# Mutations in a nanobody designed against gamma-crystallin D

Gamma-crystallin D is a structural protein of the eye lens; the sequence used here may represent a single domain. The binding site spanned neighbouring strands, a short helix and adjoining loops, and offered both hydrophobic and charged side chains.

Target sequence: LSSPSLQITFYEDRGFQGRHYECSSDHANLQPYVGRCNSIRVDSGCWMLYEQPNFSGCQYFLRRGDYPDYQQWMGLSDSIRSCRLI

Starting nanobody: QVQLVESGGGLVQPGGSLRLSCAASGITISTSAVGWYRQAPGKQRELVARSLPYSPPGYADSVKGRFTISRDNDKSTVYLQMNSLKPEDTAVYYCNIRDLFILGEGPYDSWGQGTQVTVSS

Modelled complex:
């Protein structure tokens, strides 16, 4: 079973639970897909994540790995609103 | 190969101050995300302060205005200045440093052994 080679999954709840959204490209607005982000899986690629839409606000760089809560990317809130593949 | 050594903990009275240090070797801190976490007995480890490359520092609400994170890139050292300490700040404090630019692999966490901070009269 093959997965997209450039993929990140945003989960609304901790521990990879709840509503989630898989994407493989830049998104200027994640709000339609997830209302909050409390865990992330990065399957491939490196991603810049932003607290505000349109690649604005505090930013977090994530490499491949599992981030079971937002403290794992040194976040202080569940606000992730845009993402960009690096 | 990355080694982190925390120091500066101790016993202090409420209202006192301590400065924690985290000496790093084997990693470049100027391009790293750095953070201070704490863990009190019976509680989960929590982030209290972080410093990201090219972004302002951030703090947990419980310590905002009292704690200040800083770094000295020339000495490869990260600091946490803790002022106006309260009994609720009693915990083991850990530094964590992540190199943001190593390609092709998942997060690389480096943790120190921790330093005990005890705030009691």
């Amino acid at each position: 079973l093959s997965s997209p080679s450039l993929q990140i999954t945003f989960y609304e709840d901790r521990g990879f639970q709840g509503r989630h959204y898989e994407c493989s490209s830049d998104h200027a607005n994640l709000q339609p897909y997830v209302g909050r982000c409390n865990s992330i899986r990065v399957d491939s690629g490196c991603w810049m994540l932003y607290e505000q839409p349109n690649f604005s606000g505090c930013q977090y760089f994530l490499r491949r790995g599992d981030y079971p809560d937002y403290q794992q990317w040194m976040g202080l809130s569940d606000s992730i609103r845009s993402c960009r593949l690096i | 190969q990355v080694q982190l050594v925390e120091s500066g903990g101790g016993l202090v009275q409420p209202g006192g101050s301590l400065r924690l240090s985290c000496a790093a070797s084997g990693i470049t801190i100027s391009t790293s995300a750095v953070g201070w976490y704490r863990q009190a007995p019976g509680k989960q480890r929590e982030l209290v302060a972080r410093s990201l490359p090219y972004s302002p520092p951030g703090y947990a609400d419980s310590v905002k205005g009292r704690f200040t994170i800083s770094r000295d890139n020339d000495k490869s050292t990260v600091y946490l200045q803790m002022n106006s300490l309260k009994p609720e700040d009693t915990a083991v404090y850990y530094c964590n440093i992540r190199d943001l630019f190593i390609l092709g692999e998942g997060p690389y966490d480096s943790w120190g052994q921790g330093t005990q901070v005890t705030v009691s009269s």

All structures and binding effects described here were computed, and none should be taken as an experimental result. Residues are numbered sequentially along each chain, not by an antibody scheme.

Initially, the nanobody's framework residues Tyr37 and Leu47 hydrogen-bonded to target Gln71, all three CDR loops met target Met74, and CDR3 also reached target Phe61 and Arg63. Each round mutated the parent, meaning the best design so far, and was compared with it. Mutations were carried forward only where stated. Target residues are labelled as such; all others belong to the nanobody.

## Round 1

Arg50 to Trp in CDR2 was combined with Phe101 to Lys and Glu105 to Gly in CDR3. Arg50 had hydrogen-bonded to target Tyr60 and the Met74 backbone while lying against Met74 and Leu76. Phe101 had grazed target Phe61, and Glu105 had no lasting contact.

The variant ranked far worse and could not be placed reliably on the target. Arg50 had the most contacts to lose, and a rigid indole probably could not reproduce its hydrogen bonds.

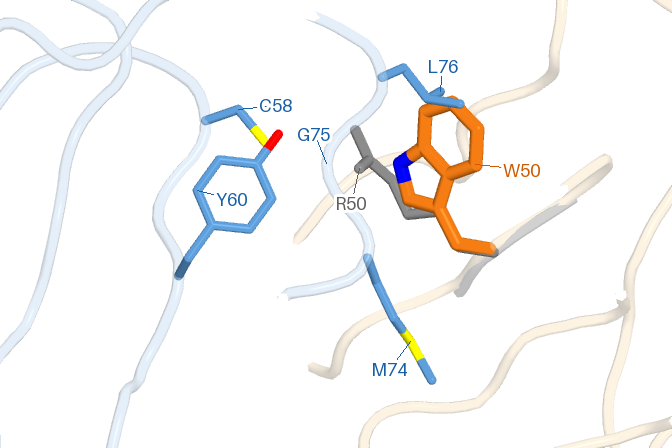
Arg50 to Trp, overlaid on the parent's pose, with the old side chain in gray, the new one in orange and target residues including Tyr60, Met74 and Leu76 in blue. Throughout, dashed lines are the polar contacts of just the one model drawn; some don't hold up in repeat predictions, and the text doesn't count them.

## Round 2

Arg50 to Leu again altered the residue bridging target Tyr60 and Met74. It came with Leu100 to Trp, at a CDR3 position resting on target Phe61.

This pair was expected to hurt binding severely, and no dependable pose emerged. Leucine cannot donate side-chain hydrogen bonds, and tryptophan may have been too bulky at position 100.

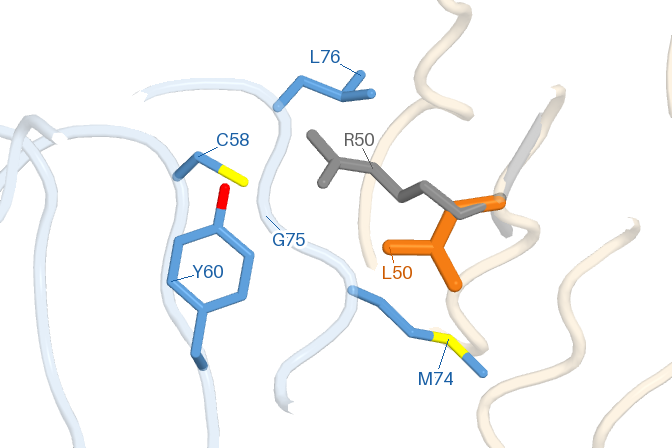
Arg50 to Leu, overlaid on the parent's pose near target Tyr60, Met74 and Leu76.

## Round 3

The mutations were Tyr59 to Phe in CDR2 and Arg98 to Glu in CDR3. Tyr59 had brushed target Leu76, while Arg98 had hydrogen-bonded to the target Gln72 backbone and lain against Met74.

The design ranked worse, and its placement was uncertain. A carboxylate may have been poorly suited to a spot between backbone carbonyls and a hydrophobic methionine.

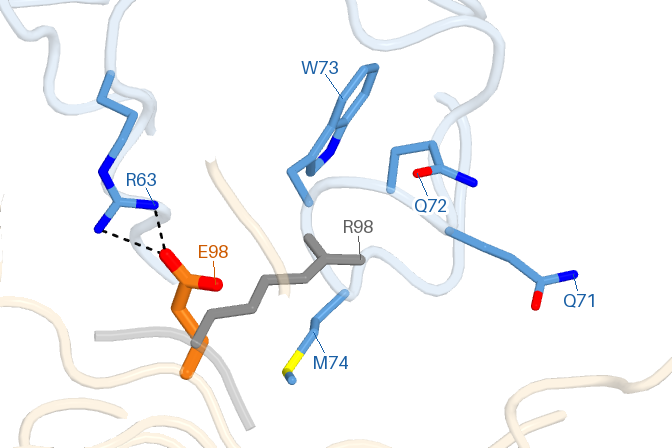
Arg98 to Glu beside target Gln72, Trp73 and Met74.

## Round 4

CDR3 received Ile102 to Ala, Glu105 to Asp and Tyr108 to Phe. Ile102 had skimmed target Arg63, Tyr108 had leaned on it, and Glu105 had been unengaged.

The ranking was essentially unchanged. Ala102 made a backbone hydrogen bond to target Arg63, Asp105 formed a salt bridge with target Arg64, and Phe108 met target Arg63 and Tyr67. These contacts did not explain the lack of improvement.

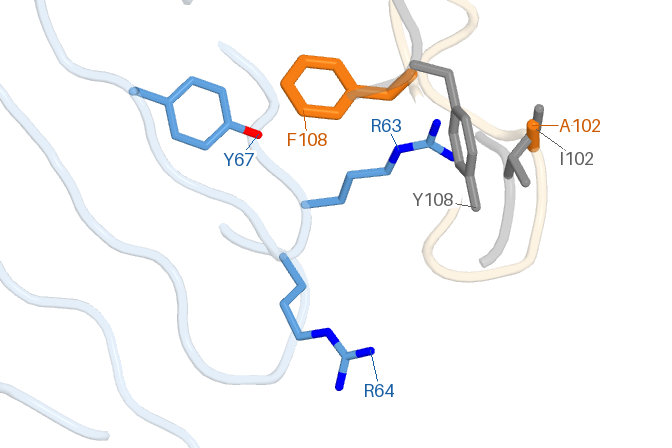
Tyr108 to Phe and Ile102 to Ala near target Arg63, Arg64 and Tyr67.

## Round 5

Gly106 to Gln and Pro107 to Met changed CDR3 residues that had no persistent partner. Tyr108 to Phe again changed the ring lying on target Arg63.

Together they were expected neither to help nor to hurt. Gln106 stayed free, and Met107 settled against target Arg63 as Phe108 drew back, so one contact may simply have replaced another.

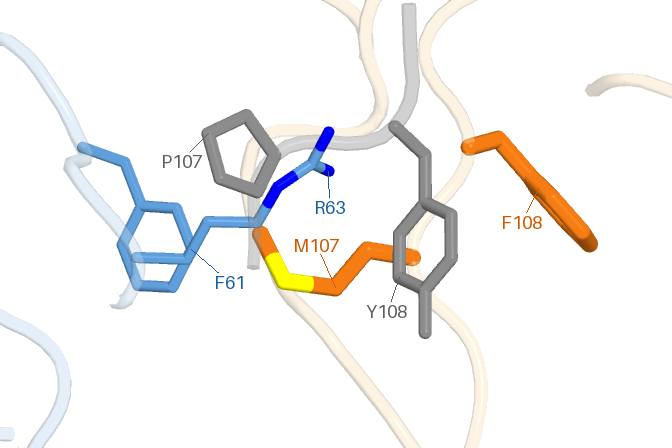
Pro107 to Met and Tyr108 to Phe near target Phe61 and Arg63, with the parent overlaid on the new pose.

## Round 6

Arg98 to Met was paired with Asp99 to Asn, removing adjacent charges from CDR3. Arg98 had contacted target Gln72 and Met74, and the Asp99 backbone had hydrogen-bonded to target Arg63.

The pair ranked better and became the parent. Met98 lay against target Phe61, Asn99 only brushed target Arg63, and Glu105 gained a salt bridge with target Arg64. Ala33, Arg50 and Leu52 lost their packing against target Met74. A flexible, uncharged side chain at 98 may have suited this hydrophobic surface better than arginine or glutamate, although the contribution of Asn99 was not separated.

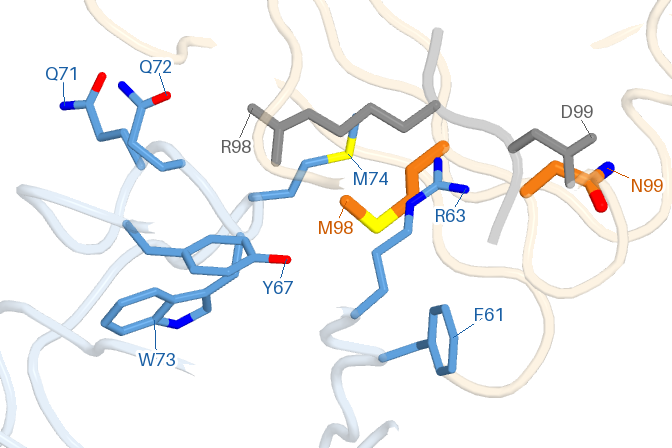
Arg98 to Met and Asp99 to Asn among target Phe61, Arg63, Gln72 and Met74.

## Round 7

Each CDR received a mutation: Ala33 to Asn, Ser55 to Tyr and Glu105 to Asp. Ala33 had been marginally in touch with target Met74, Ser55 had sat against target Cys58, and Glu105 had paired with target Arg64.

The combination was expected to help, and it was carried forward as the parent. Asn33 hydrogen-bonded to the target Gln59 backbone and met Phe61, Tyr55 covered target Gly57 and Cys58, and Asp105 kept the salt bridge. Elsewhere, Tyr37, Met98 and Tyr108 gained packing against target Met74, Trp73 and Arg63, respectively. An amide able to bond to the strand's backbone and a broader side chain at 55 were both plausible contributors.

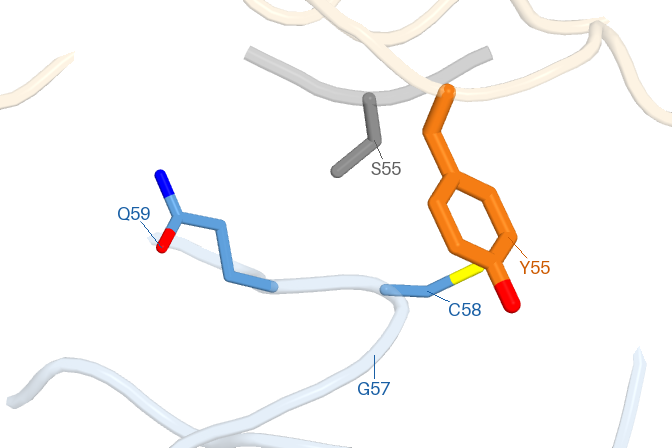
Ser55 to Tyr beside target Gly57, Cys58 and Gln59.

## Round 8

Val34 to Ala in CDR1 accompanied Ile102 to Ala. Val34 had lightly touched target Met74, and the Ile102 backbone had hydrogen-bonded to target Arg63.

This variant ranked worse. Ala34 remained peripheral, but Ala102 lost the hydrogen bond and Tyr108 lost its packing on target Arg63. Since alanine at 102 had made that bond in round 4, the cause may have been a subtle change in loop support.

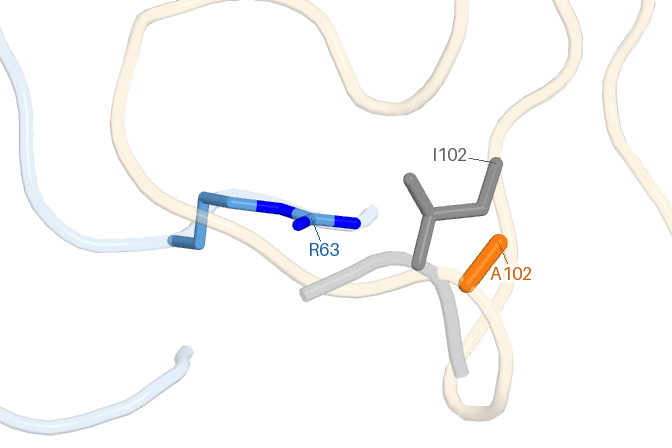
Ile102 to Ala next to target Arg63.

## Round 9

Leu103 to Lys and Pro107 to Glu were introduced in CDR3. In this parent, both old residues made backbone hydrogen bonds to target Arg63, and Pro107 also rested on target Asp66 and Tyr67.

The mutations were expected to hurt. Neither new residue held a contact, although Asn96 gained one with target Met74. Lysine near target Arg63 and glutamate near target Asp66 may have been repelled, and removing proline could have loosened the loop.

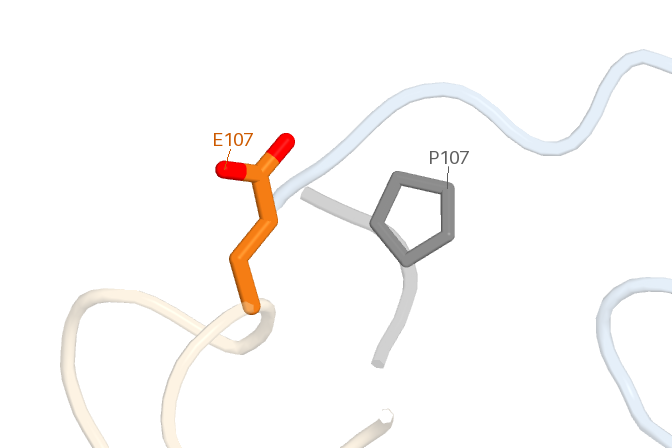
Pro107 to Glu, with the parent overlaid on the new pose and no target residue near enough to draw.

## Round 10

Arg50 to Val was made together with Asn96 to Trp in CDR3. Arg50 had hydrogen-bonded to target Tyr60 and the Met74 backbone and lain along Tyr60 and Leu76; Asn96 had grazed target Met74.

The result ranked far worse. Val50, Trp96 and Asn33 all gathered against target Met74, but the hydrogen bonds of Arg50 and Asn33 disappeared, as did packing by Tyr37 and Met98. Extra hydrophobic contact apparently could not replace the polar anchors.

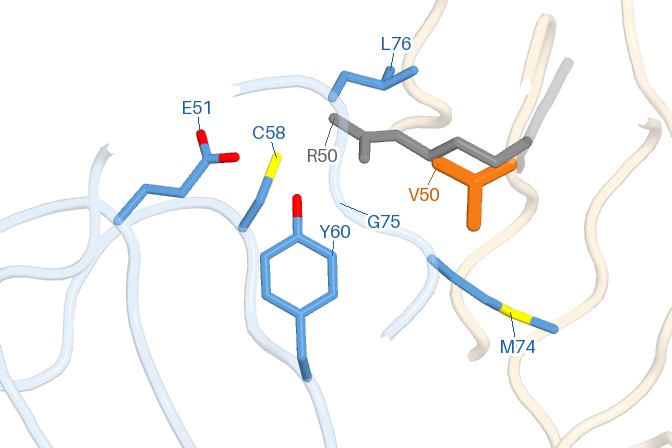
Arg50 to Val near target Tyr60, Met74 and Leu76.

## Round 11

This round combined Ile102 to Ala, Gly104 to Asp and Pro107 to Glu. Ile102 and Pro107 had bonded to target Arg63 through their backbones, Pro107 had also met target Asp66 and Tyr67, and Gly104 had skirted target Arg63 and Arg64.

A large loss of binding was predicted. Ala102 kept its hydrogen bond and Asp104 remained marginal, while Glu107 again disengaged. Asn33 moved from target Phe61 toward Met74, and Tyr37 and Met98 lost packing. The mutation at 107, shared with round 9, was a likely contributor.

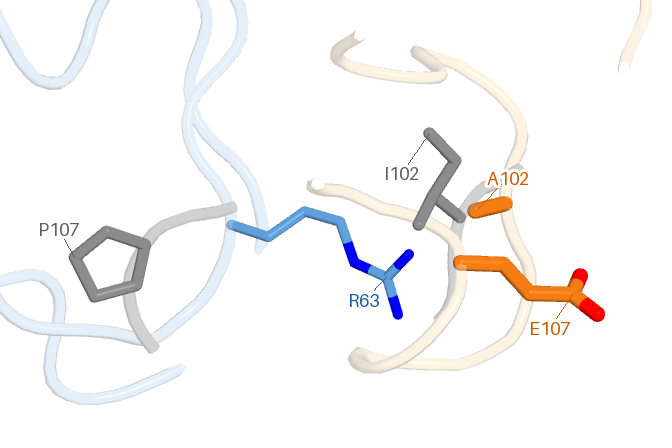
Pro107 to Glu and Ile102 to Ala near target Arg63, with the parent overlaid on the new pose.

## Round 12

The mutations were Gly35 to Asn in CDR1, Tyr55 to Phe and Leu100 to Gln. Gly35 had just reached target Met74, Tyr55 had covered target Gly57 and Cys58, and Leu100 had nestled among target Met48, Phe61 and Ile86.

The design ranked far worse, with no reliable binding geometry. A polar amide was probably a poor match for the hydrophobic patch around position 100, and Asn35 may have added crowding.

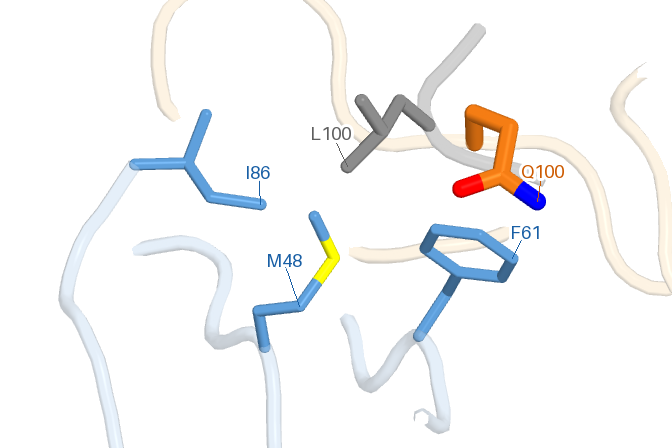
Leu100 to Gln, overlaid on the parent's pose beside target Met48, Phe61 and Ile86.

## Round 13

Arg50 to Gly came with Ile97 to Leu and Tyr108 to Phe in CDR3. Arg50 had engaged target Tyr60, Met74 and Leu76, and Ile97 had brushed target Met74. Tyr108 had hydrogen-bonded to the target Phe61 backbone and leaned on Arg63.

These changes were expected to hurt greatly, and the complex could not be modelled with confidence. Glycine removed the whole Arg50 side chain, which seemed the likeliest cause, though the Tyr108 hydroxyl may also have mattered in this parent.

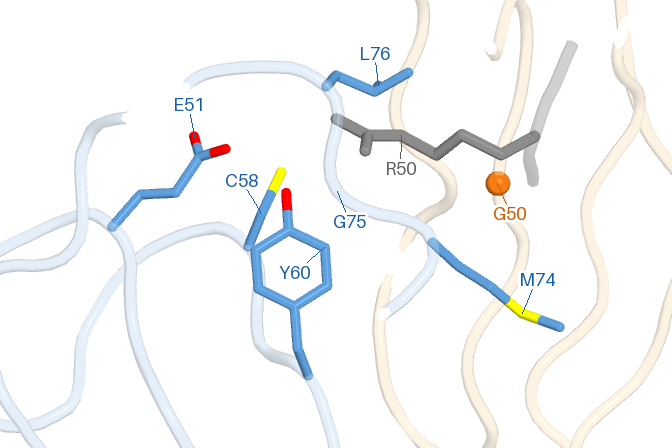
Arg50 to Gly near target Tyr60, Met74 and Leu76.

## Round 14

CDR1 received Asn33 to Phe and Val34 to Trp. Asn33 had bonded to the target Gln59 backbone and touched Phe61, whereas Val34 had been at the fringe of target Met74.

The variant ranked worse. Phe33 spread across target Met48, Gln59, Tyr60, Phe61 and Met74, and Trp34 stayed peripheral. Met98 shifted from target Trp73 and Met74 to Phe61 and Arg63. The added bulk may have displaced neighbours while giving up a useful hydrogen bond.

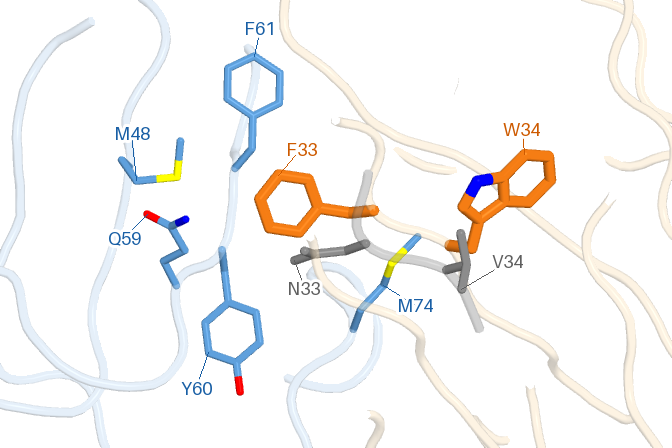
Asn33 to Phe and Val34 to Trp near target Gln59, Phe61 and Met74.

## Round 15

Gly35 to Trp was paired with Asp105 to Ala. Gly35 had lain just within reach of target Met74, and Asp105 had formed the salt bridge with target Arg64.

The pair ranked far worse and yielded no trustworthy pose. Alanine could not maintain the salt bridge, and, as in round 12, there may have been little room for a side chain at 35.

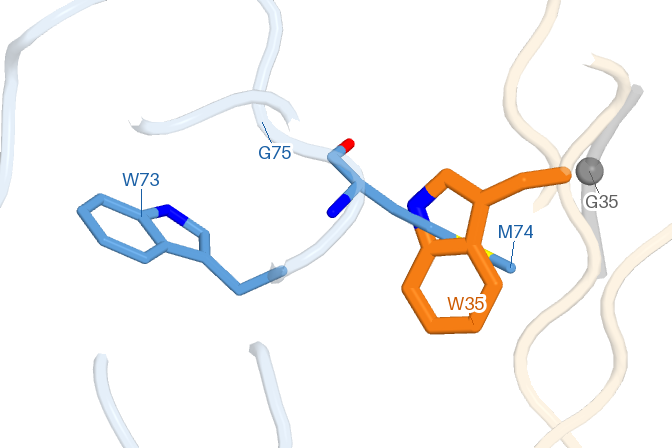
Gly35 to Trp, overlaid on the parent's pose near target Trp73, Met74 and Gly75.

## Round 16

Tyr59 to Phe, Leu103 to Tyr and Gly106 to Glu were made together. Tyr59 had grazed target Leu76. The backbones of Leu103 and Gly106 had hydrogen-bonded to target Arg63, and Gly106 also to the target Arg64 backbone.

The set was expected to hurt substantially. Phe59 changed little, but the pose shifted, Tyr103 and Glu106 disengaged, and Leu100 left target Phe61 and Ile86 for Gln59. Glycine may have permitted the close backbone approach of this parent; in round 5, glutamine had been tolerated when position 106 made no contact.

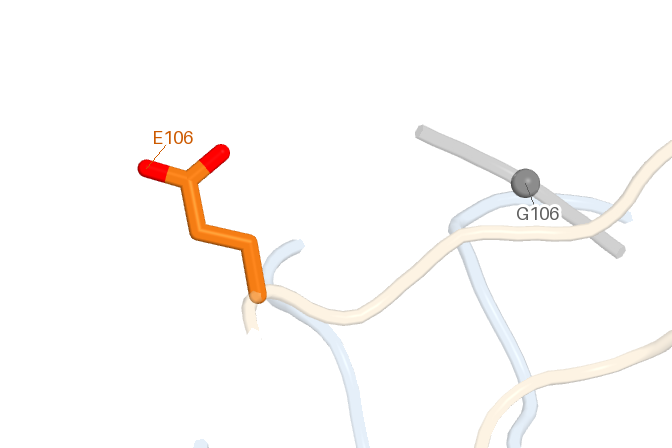
Gly106 to Glu, with the parent overlaid on the new pose and no target residue near enough to draw.

## Round 17

Thr31 to Ser in CDR1, Leu100 to Ala and Tyr108 to Gly each shortened a side chain. Thr31 had skimmed target Phe61, Leu100 had met target Met48, Phe61 and Ile86, and Tyr108 had engaged target Phe61 and Arg63.

The design ranked worse. Ser31 behaved like threonine, Ala100 no longer reached target Met48, and Gly108 had no stable partner. Reduced coverage at 100 and 108 probably accounted for the decline.

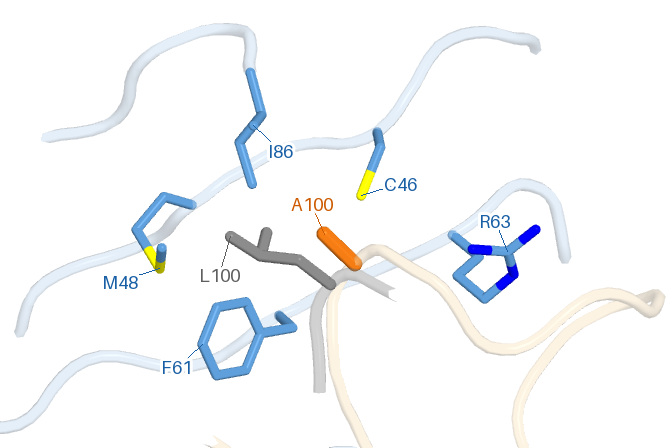
Leu100 to Ala among target Met48, Phe61 and Ile86.

## Round 18

Tyr55 to Val was combined with Tyr59 to Ser and Gly104 to Asp. Tyr55 had covered target Gly57 and Cys58, while Tyr59 had only brushed target Leu76, and Gly104 target Arg63 and Arg64.

The variant ranked about level with the parent. Val55 retained target Cys58, Ser59 remained marginal, and Asp104 made no lasting contact. Tyr37 and Leu47 lost some packing, Met98 exchanged target Trp73 for Phe61, and Asn96 gained target Met74. The mutated positions appeared fairly tolerant, perhaps because they lay at the interface's edge.

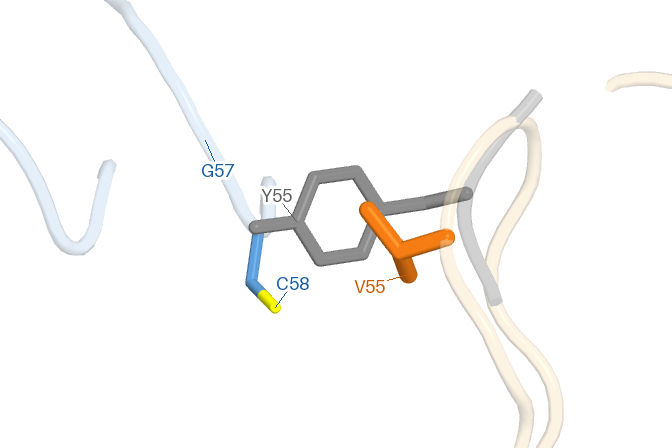
Tyr55 to Val beside target Gly57 and Cys58.

## Final design and features of the site

The best design came from round 7 and carried Ala33 to Asn, Ser55 to Tyr, Arg98 to Met, Asp99 to Asn and Glu105 to Asp. It ranked far better than the starting nanobody, and its interface was predicted with confidence.

Final nanobody: QVQLVESGGGLVQPGGSLRLSCAASGITISTSNVGWYRQAPGKQRELVARSLPYYPPGYADSVKGRFTISRDNDKSTVYLQMNSLKPEDTAVYYCNIMNLFILGDGPYDSWGQGTQVTVSS

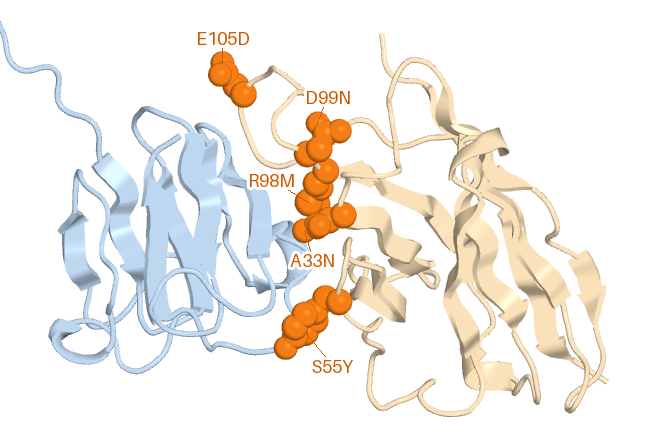
The final complex, with the target in pale blue, the nanobody in pale orange and side chains that differ from the start as orange spheres.

Because mutations were always made in groups, the preferences of individual positions remained inferences. The predictions favored arginine at 50, hydrogen-bonding to target Tyr60 and the Met74 backbone, beside framework Tyr37 and Leu47 holding target Gln71. They favored a small amide at 33 for the target Gln59 backbone, methionine at 98 against target Trp73 and Met74, and leucine at 100 on target Met48, Phe61 and Ile86.

Around target Arg63 and Arg64, the models preferred a CDR3 shaped for backbone hydrogen bonds, with Ile102, Leu103, Gly106 and Pro107, supported by an acid at 105 and tyrosine at 108. Positions 55, 59 and 104 appeared more permissive. The predictions disfavored replacing Arg50, enlarging Gly35, crowding positions 33 and 34, placing a polar or very differently sized residue at 100, and introducing glutamate at 98, 106 or 107.